# A nanobody against an ArnR1-like winged helix protein

The starting design was a 114-residue nanobody, modeled against two helices and the neighboring strands of an ArnR1-like winged helix-turn-helix domain-containing protein from Candidatus Thermoplasmatota.

Target sequence: MARRYRTKVTLYYEILRSVRDRGAAQPTRIMYDVNLPYSKLKEMLEEMVSKGLLAERREGKSVEYSITEEGLRLLVKLEDVLRSLRRLGLQV

Starting binder: QVQLVESGGGLVQAGGSLRLSCAASGSISSAYRMGWYRQAPGKQRELVAAILRSGLMDYADSVKGRFTLSRDNAKNTVYLQMNSLKPEDTAVYYCNVVRSRSYWGQGTQVTVSS

Modelled complex:
């Protein structure tokens, strides 16, 4: 499967947006939205939880992610900045 | 555990108003996020409006200026005032509260007739 290059900042944005738009999301749903291999997505989700951008909840075998206050603050800033950079023709 | 009970849904004519309420069984003052999502038949669940503990508001573009989210921490209740309703607003509306985990209500039907 061919994947276009995306910076880590853009991937954070896409993951935060996926979780925010869904309210809460399991990894398979986020995988679909962001088009990342599971192992890479899992790595990023763990990192984002450790940074306080996502909250992880486990119930039995299932795991679910939701956006935190810090995550939403970052998402709002990223949406604005990334939109501006793309209008200037900058690759992000 | 937090249990959520939605009310206020129903049938309304286009241009009309409804007020949805979501009563929580536990305190919502410590919630990181609370608000409303909706799902129309054959569509994905989508954000309608949410408020963070800080007071930061997050509205879907399609409802900005028409819907107003509010909360009453003393009553453990979240409200959605829906004005200028359109047929496109027809959906099941779900209350969502995020604390230690994400809690969802069973949903309340809103039907907007032309």
């Amino acid at each position: 499967m061919a994947r276009r290059y995306r910076t880590k900042v853009t991937l954070y944005y896409e993951i935060l947006r996926s979780v925010r738009d869904r309210g809460a999301a399991q990894p398979t749903r986020i995988m679909y939205d962001v088009n990342l291999p599971y192992s890479k997505l899992k790595e990023m989700l763990e990192e984002m939880v450790s940074k306080g951008l996502l909250a992880e909840r486990r119930e039995g075998k299932s795991v679910e992610y939701s956006i935190t206050e810090e995550g939403l603050r970052l998402l709002v800033k990223l949406e604005d900045v990334l939109r501006s950079l793309r209008r200037l023709g900058l690759q992000v | 555990q937090v249990q959520l009970v939605e009310s206020g849904g129903g049938l309304v004519q286009a241009g009309g108003s409804l007020r949805l309420s979501c009563a929580a069984s536990g305190s919502i003052s410590s919630a990181y996020r609370m608000g409303w999502y909706r799902q129309a038949p054959g569509k994905q669940r989508e954000l309608v409006a949410a408020i963070l503990r800080s007071g930061l508001m997050d509205y879907a573009d399609s409802v900005k200026g028409r819907f107003t989210l509010s909360r009453d921490n003393a009553k453990n209740t979240v409200y959605l005032q829906m004005n200028s309703l359109k047929p496109e607003d027809t959906a099941v509306y779900y209350c969502n509260v995020v604390r230690s985990r994400s809690y969802w209500g069973q949903g309340t039907q809103v039907t907007v007739s032309s």

All structures and effects on binding were computed, and none was measured. Residues are numbered sequentially along each chain, without an antibody numbering scheme.

The binder's second variable loop, CDR2, lay along a target helix. Its L52 rested against target E69 and L72, its L56 also met L72, and its R53 formed a salt bridge with E69. Binder D58 touched target L72 and paired with R20 on another target helix.

In CDR3, the backbone of S100 hydrogen-bonded to target R57, while R101 lay against that arginine and paired with target E59. Framework residues Y37 and R45 hydrogen-bonded to the target backbone at R20 and R22, respectively.

Each variant was made from, and compared with, the best binder so far, called the reference.

## CDR2 and the target helix around L72

Variant 1 carried L52→I/L56→E, and its predicted hold on the target was looser. Both leucines had covered target L72, and the mutated binder could not be placed reliably. A carboxylate is a poor partner for leucine, so E56 may have contributed.

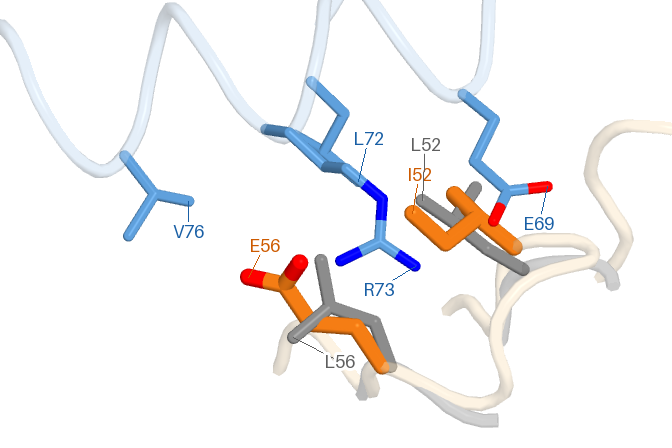
L52→I/L56→E overlaid on the reference pose near target E69, L72, R73 and V76, with old side chains gray, new ones orange and target residues blue. Each close-up shows one of several predicted models, with close polar atoms joined by dashes; the text counts only contacts that most of the models share.

Introducing L52→G/R101→K in variant 2 lowered predicted affinity and left the pose uncertain. Glycine removed the side chain that had met target E69 and L72. Lysine kept the charge that suited target E59, but lacked the flat guanidinium group that can stack against an arginine such as target R57.

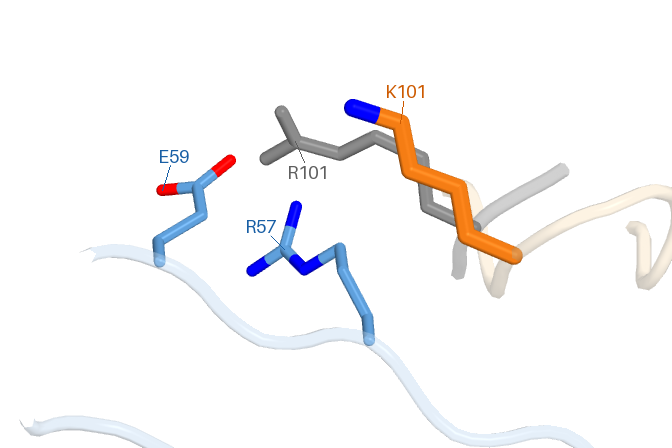
R101→K beside target R57 and E59.

When R33→A/L56→A was modeled in variant 3, the complex was destabilized, and no dependable pose emerged. Binder R33 had only grazed target R20 and I67, so losing the packing of L56 against target L72 seemed the likelier cause.

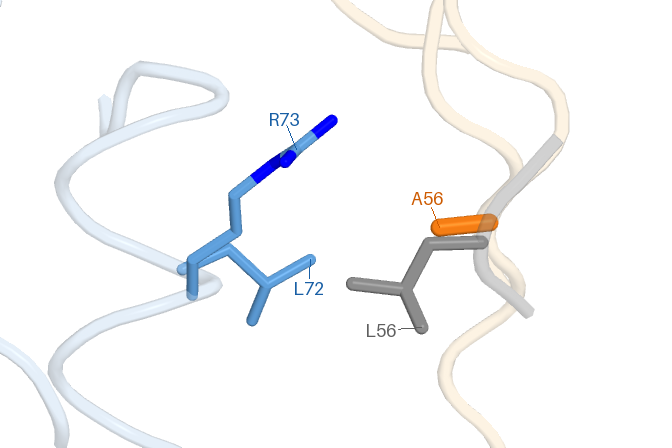
L56→A beside target L72 and R73.

Variant 4 combined L52→I/S54→G/S102→D, and the computed hold loosened. The serines had made only marginal contacts, S54 with target E69 and R73, and S102 with target A24 and E64. Without a reliable new pose, both an awkward fit of isoleucine and repulsion between aspartate and target E64 remained possible.

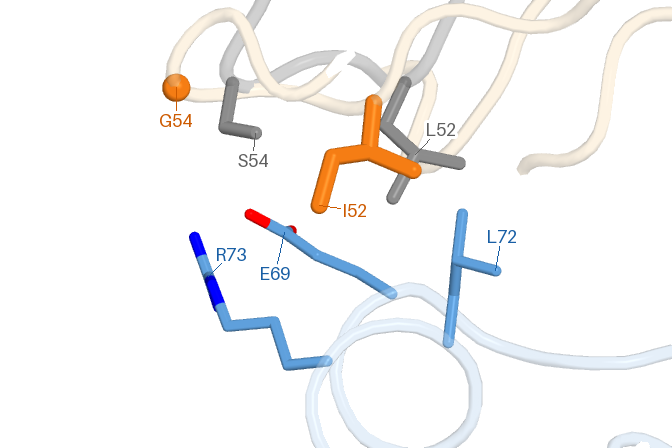
L52→I/S54→G near target E69, L72 and R73.

In variant 5, S54→D/L56→Y/S100→V reduced predicted affinity. The binder's placement became uncertain. Judging from the old contacts, aspartate may have been repelled by target E69, or tyrosine may have been too bulky for the leucine's place against target L72.

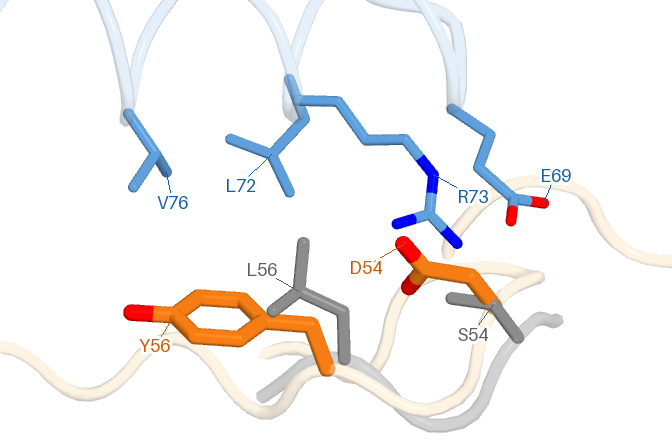
S54→D/L56→Y overlaid on the reference pose near target E69, L72, R73 and V76.

With S54→D/R101→Q, variant 6 formed a less stable modeled complex with no well-defined pose. Glutamine could not reproduce the salt bridge to target E59, and aspartate again put negative charge at a position that had bordered target E69.

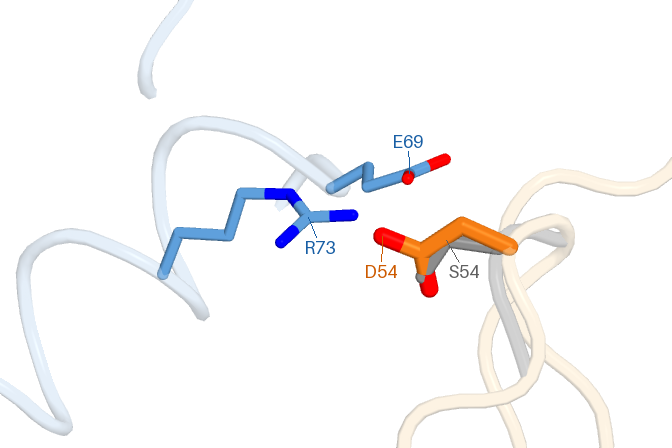
S54→D overlaid on the reference pose near target E69 and R73.

## CDR3 at the target strands, and CDR2 between the helices

Variant 7 carried D58→Y/S100→D. Its predicted hold was looser, and its pose was unresolved. Tyrosine removed the charge that had paired with target R20. The effect of D100 was harder to read, because serine had bonded to target R57 through its backbone.

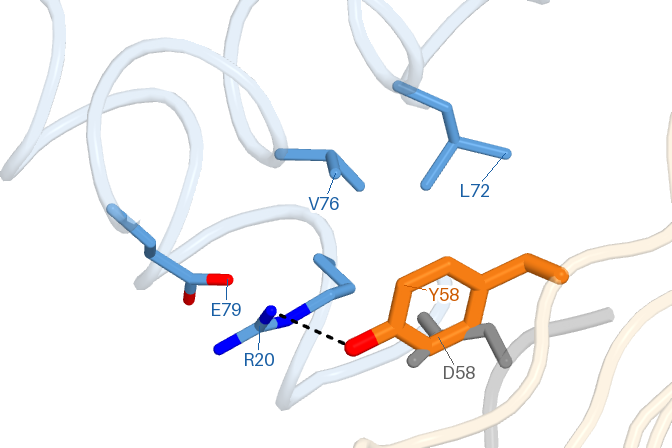
D58→Y among target R20, L72, V76 and E79.

Introducing V98→Q/R99→Y/R101→H in variant 8 kept predicted affinity about the same. H101 hydrogen-bonded to target E59, replacing the salt bridge and the packing against target R57. Q98 brushed target G23 and A24 as well as S66, and Y99 just reached target R57.

Elsewhere, binder D58 gained packing against target R20, while binder Y37 and R45 lost their bonds to the target backbone. Gains and losses apparently balanced, and the mutations were not kept.

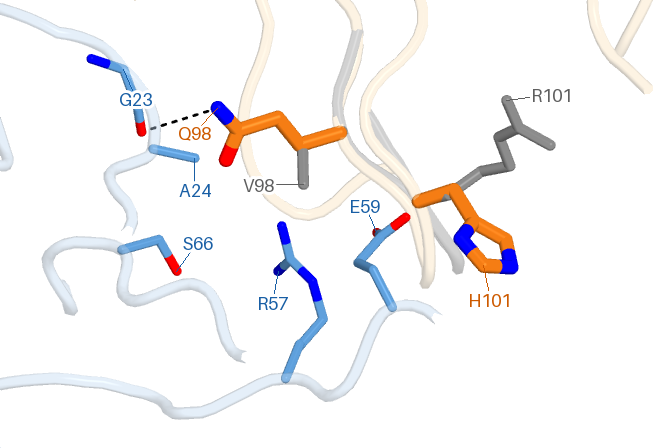
V98→Q/R101→H near target G23, A24, R57, E59 and S66, with the reference overlaid on the new pose.

When L52→T/S100→R was modeled in variant 9, stability was essentially unaffected, so the reference stayed. Threonine kept the contact with target E69 but gave up L72. R100 made no persistent contact in place of the bond to target R57, while binder R33 settled against target I67, perhaps compensating.

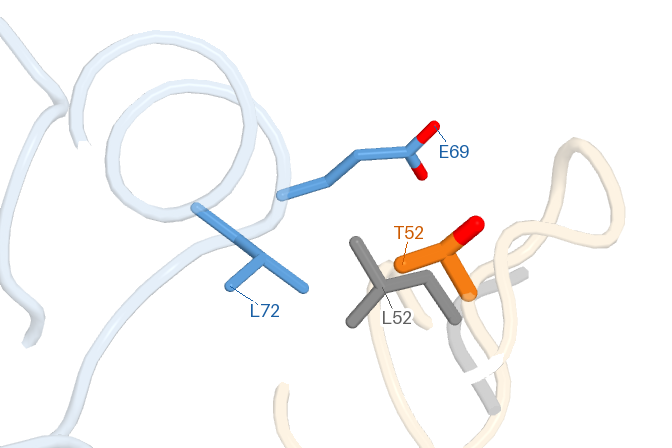
L52→T beside target E69 and L72.

Variant 10 combined L52→I/S54→T/D58→L, and the predicted hold was neither tighter nor looser. The binder sat differently, with I52 against target R20 and L72, T54 against target G23, and L58 against target L72 and R73. This packing may have offset the lost salt bridge to target R20. The variant was not carried forward.

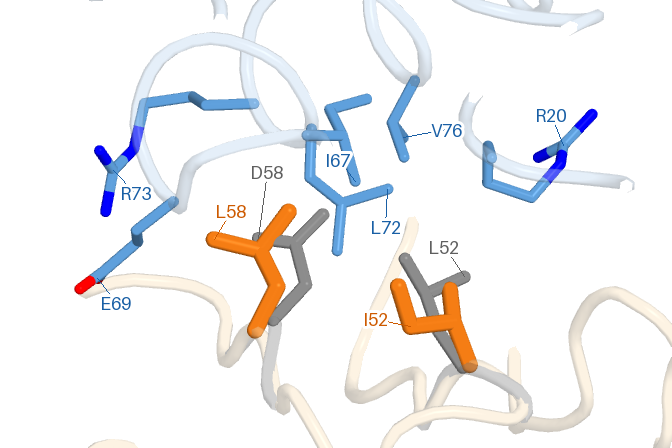
L52→I/D58→L near target R20, E69, L72 and R73, with the reference overlaid on the new pose.

Introducing D58→N/S100→L/S102→L in variant 11 lowered computed affinity and gave no trustworthy pose. Asparagine resembles aspartate in shape but cannot form a salt bridge with target R20. That suggested a role for charge, although the two new leucines could also have been responsible.

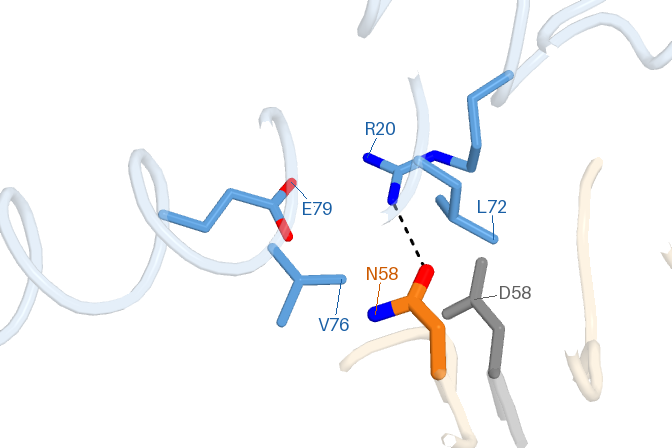
D58→N among target R20, L72, V76 and E79.

Modeling L52→I/D58→T in variant 12 destabilized the complex. Both original residues had touched target L72, and the new contacts could not be assigned. Threonine gave up the charge pairing with target R20 and offered less nonpolar surface than the leucine of variant 10.

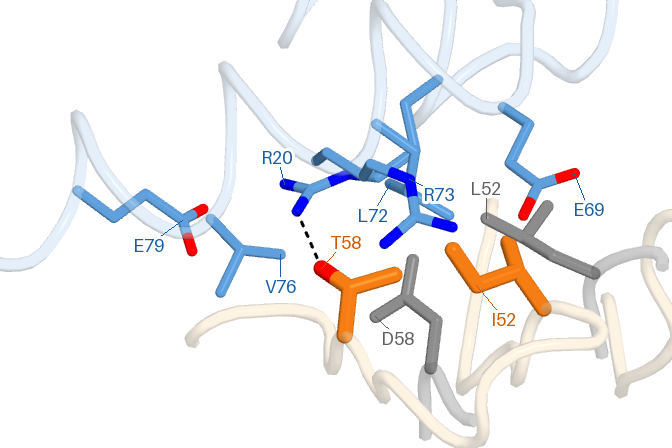
L52→I/D58→T near target R20, E69, L72, R73, V76 and E79.

Variant 13 carried L56→I/S102→R, and its expected hold was looser. Isoleucine branches closer to the backbone than leucine and may have fitted target L72 less well. Arginine may instead have crowded target A24, despite the nearby acid E64. The pose was too uncertain to tell.

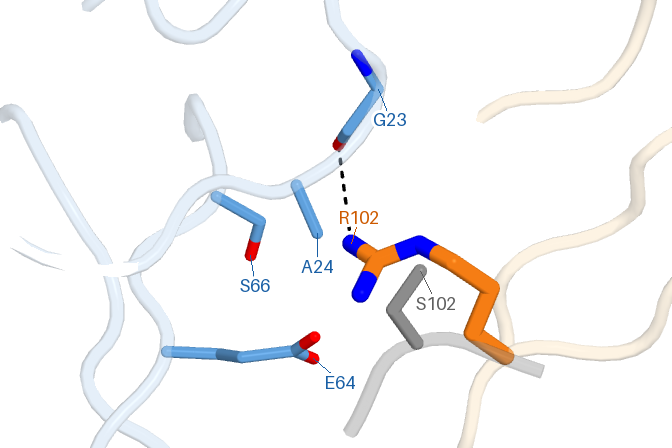
S102→R near target G23, A24, E64 and S66.

In variant 14, L56→V/V98→T/S100→Q lowered predicted affinity, again without a reliable placement. Valine may have been too short to reach target L72 as leucine had, though its effect could not be separated from the CDR3 mutations near target S66 and R57.

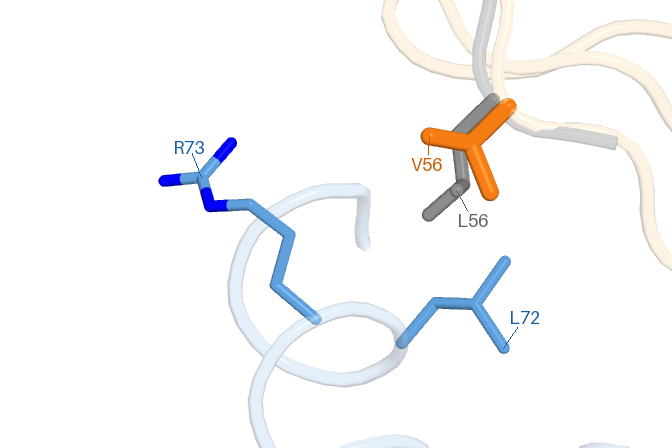
L56→V beside target L72 and R73.

When S54→Y/D58→L/R101→Q was modeled in variant 15, the complex was destabilized. The mutations removed the charges that had paired with target R20 and E59 and added bulk where serine had skimmed target E69 and R73. Unlike variant 10, which also had L58, this binder found no convincing alternative pose.

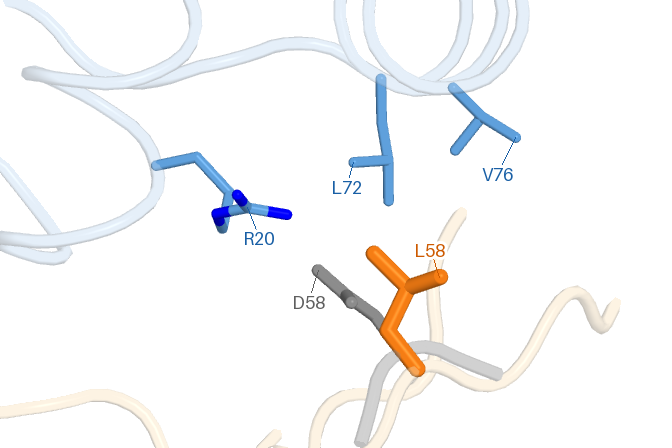
D58→L overlaid on the reference pose near target R20, L72 and V76.

## The binder's loops around target I67 and E69

Variant 16 added Y32→N/R33→L/L52→T to the starting design. The predicted hold was tighter, and it became the reference. N32 lightly touched target E69, where tyrosine had made no lasting contact. L33 grazed target I67 and L72 instead of R20 and I67, and T52 again kept only target E69. Binder L56 gained packing against target R73, although binder D58 came close to the like-charged target E79.

Since T52 had also appeared in a neutral variant, the CDR1 pair plausibly helped, with leucine suiting the nonpolar patch. No variant isolated that effect.

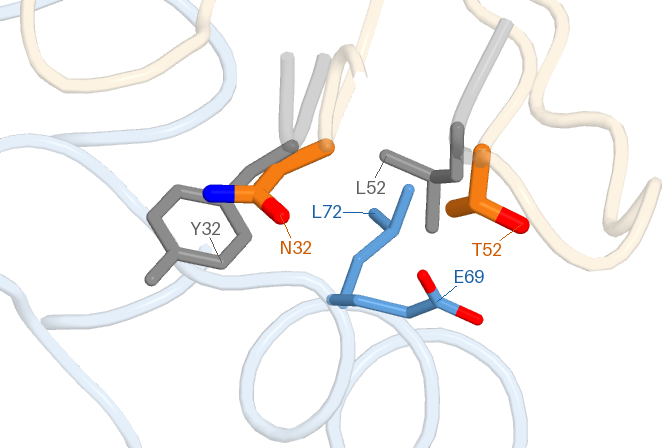
Y32→N/L52→T beside target E69 and L72.

Introducing A31→H/V98→N in variant 17 raised predicted affinity, and both mutations joined the reference. Neither old residue had been in steady contact in variant 16. H31 now brushed target E69, N98 brushed target G23, S66 and I67, and binder L33 packed against target L72.

Binder S54 lost a hydrogen bond to target E69, and binder L56 and R101 lost their packing against target L72 and R57, respectively. The contacts therefore explained the gain only in part.

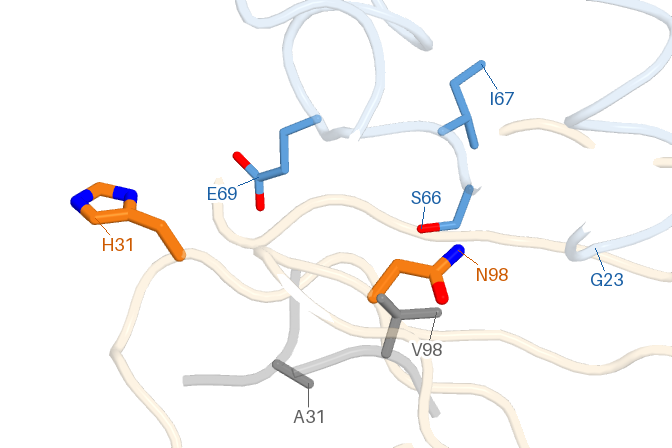
A31→H/V98→N near target G23, S66, I67 and E69.

When R53→H/S102→A was modeled in variant 18, the complex was stabilized, and both mutations were kept. H53 preserved the bond from its backbone to target E69. A102 added a light touch on target A24 to those on R57 and S66, and binder R101 regained its packing against target R57. These small shifts did not single out a cause.

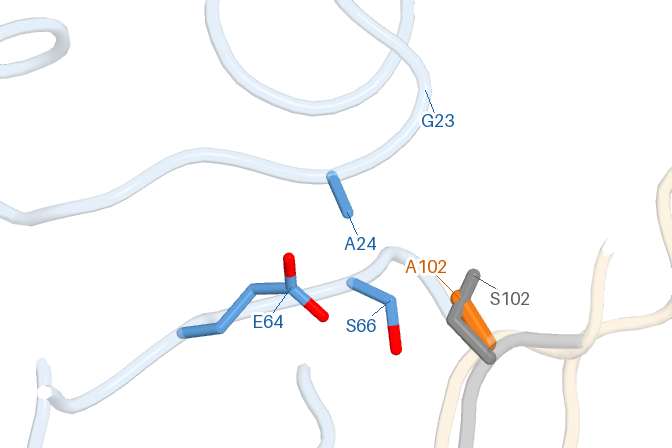
S102→A near target G23, A24, E64 and S66.

## The whole interface

Variant 18 was the best design overall and was predicted to bind far better than the start. It carried A31→H/Y32→N/R33→L/L52→T/R53→H/V98→N/S102→A.

Final binder: QVQLVESGGGLVQAGGSLRLSCAASGSISSHNLMGWYRQAPGKQRELVAAITHSGLMDYADSVKGRFTLSRDNAKNTVYLQMNSLKPEDTAVYYCNVNRSRAYWGQGTQVTVSS

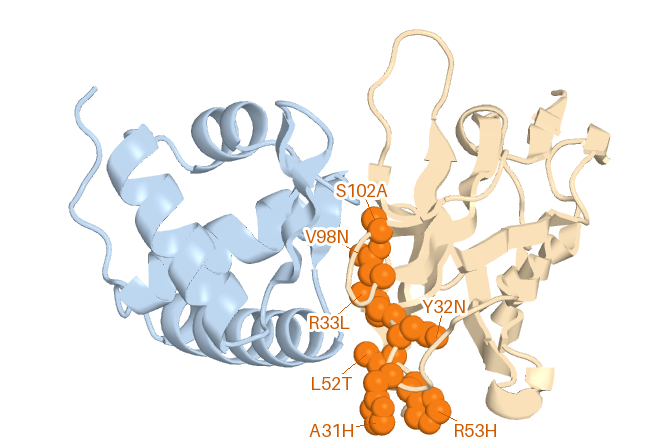
The final complex, with the target pale blue, the binder pale orange and side chains that differ from the start as orange spheres.

In this confidently modeled interface, binder L33 covered target L72, L56 lay against target R73 and V76, and T52 and H53 engaged target E69. Binder N98 hydrogen-bonded to the backbone of target I67. Framework Y37, Q44, R45, L47 and W104 held the target stretch from R20 to G23. Binder D58 kept its salt bridge to target R20 despite nearby target E79, and binder R101 packed against target R57 despite their shared charge.

The predictions thus favored leucines at binder positions 33 and 56 against the target helix, and aspartate at 58 opposite target R20, supported by the unchanged framework. They also favored compact polar residues at 52 and 98, a small residue at 102, and arginine at 101, where histidine was tolerated once.

They generally disfavored replacing L56, removing the charge at 58, or using isoleucine at 52, aspartate at 54, glutamine at 101 or a bulky residue at 102. Because every variant combined mutations, these preferences were better supported as combinations than as rules for single positions.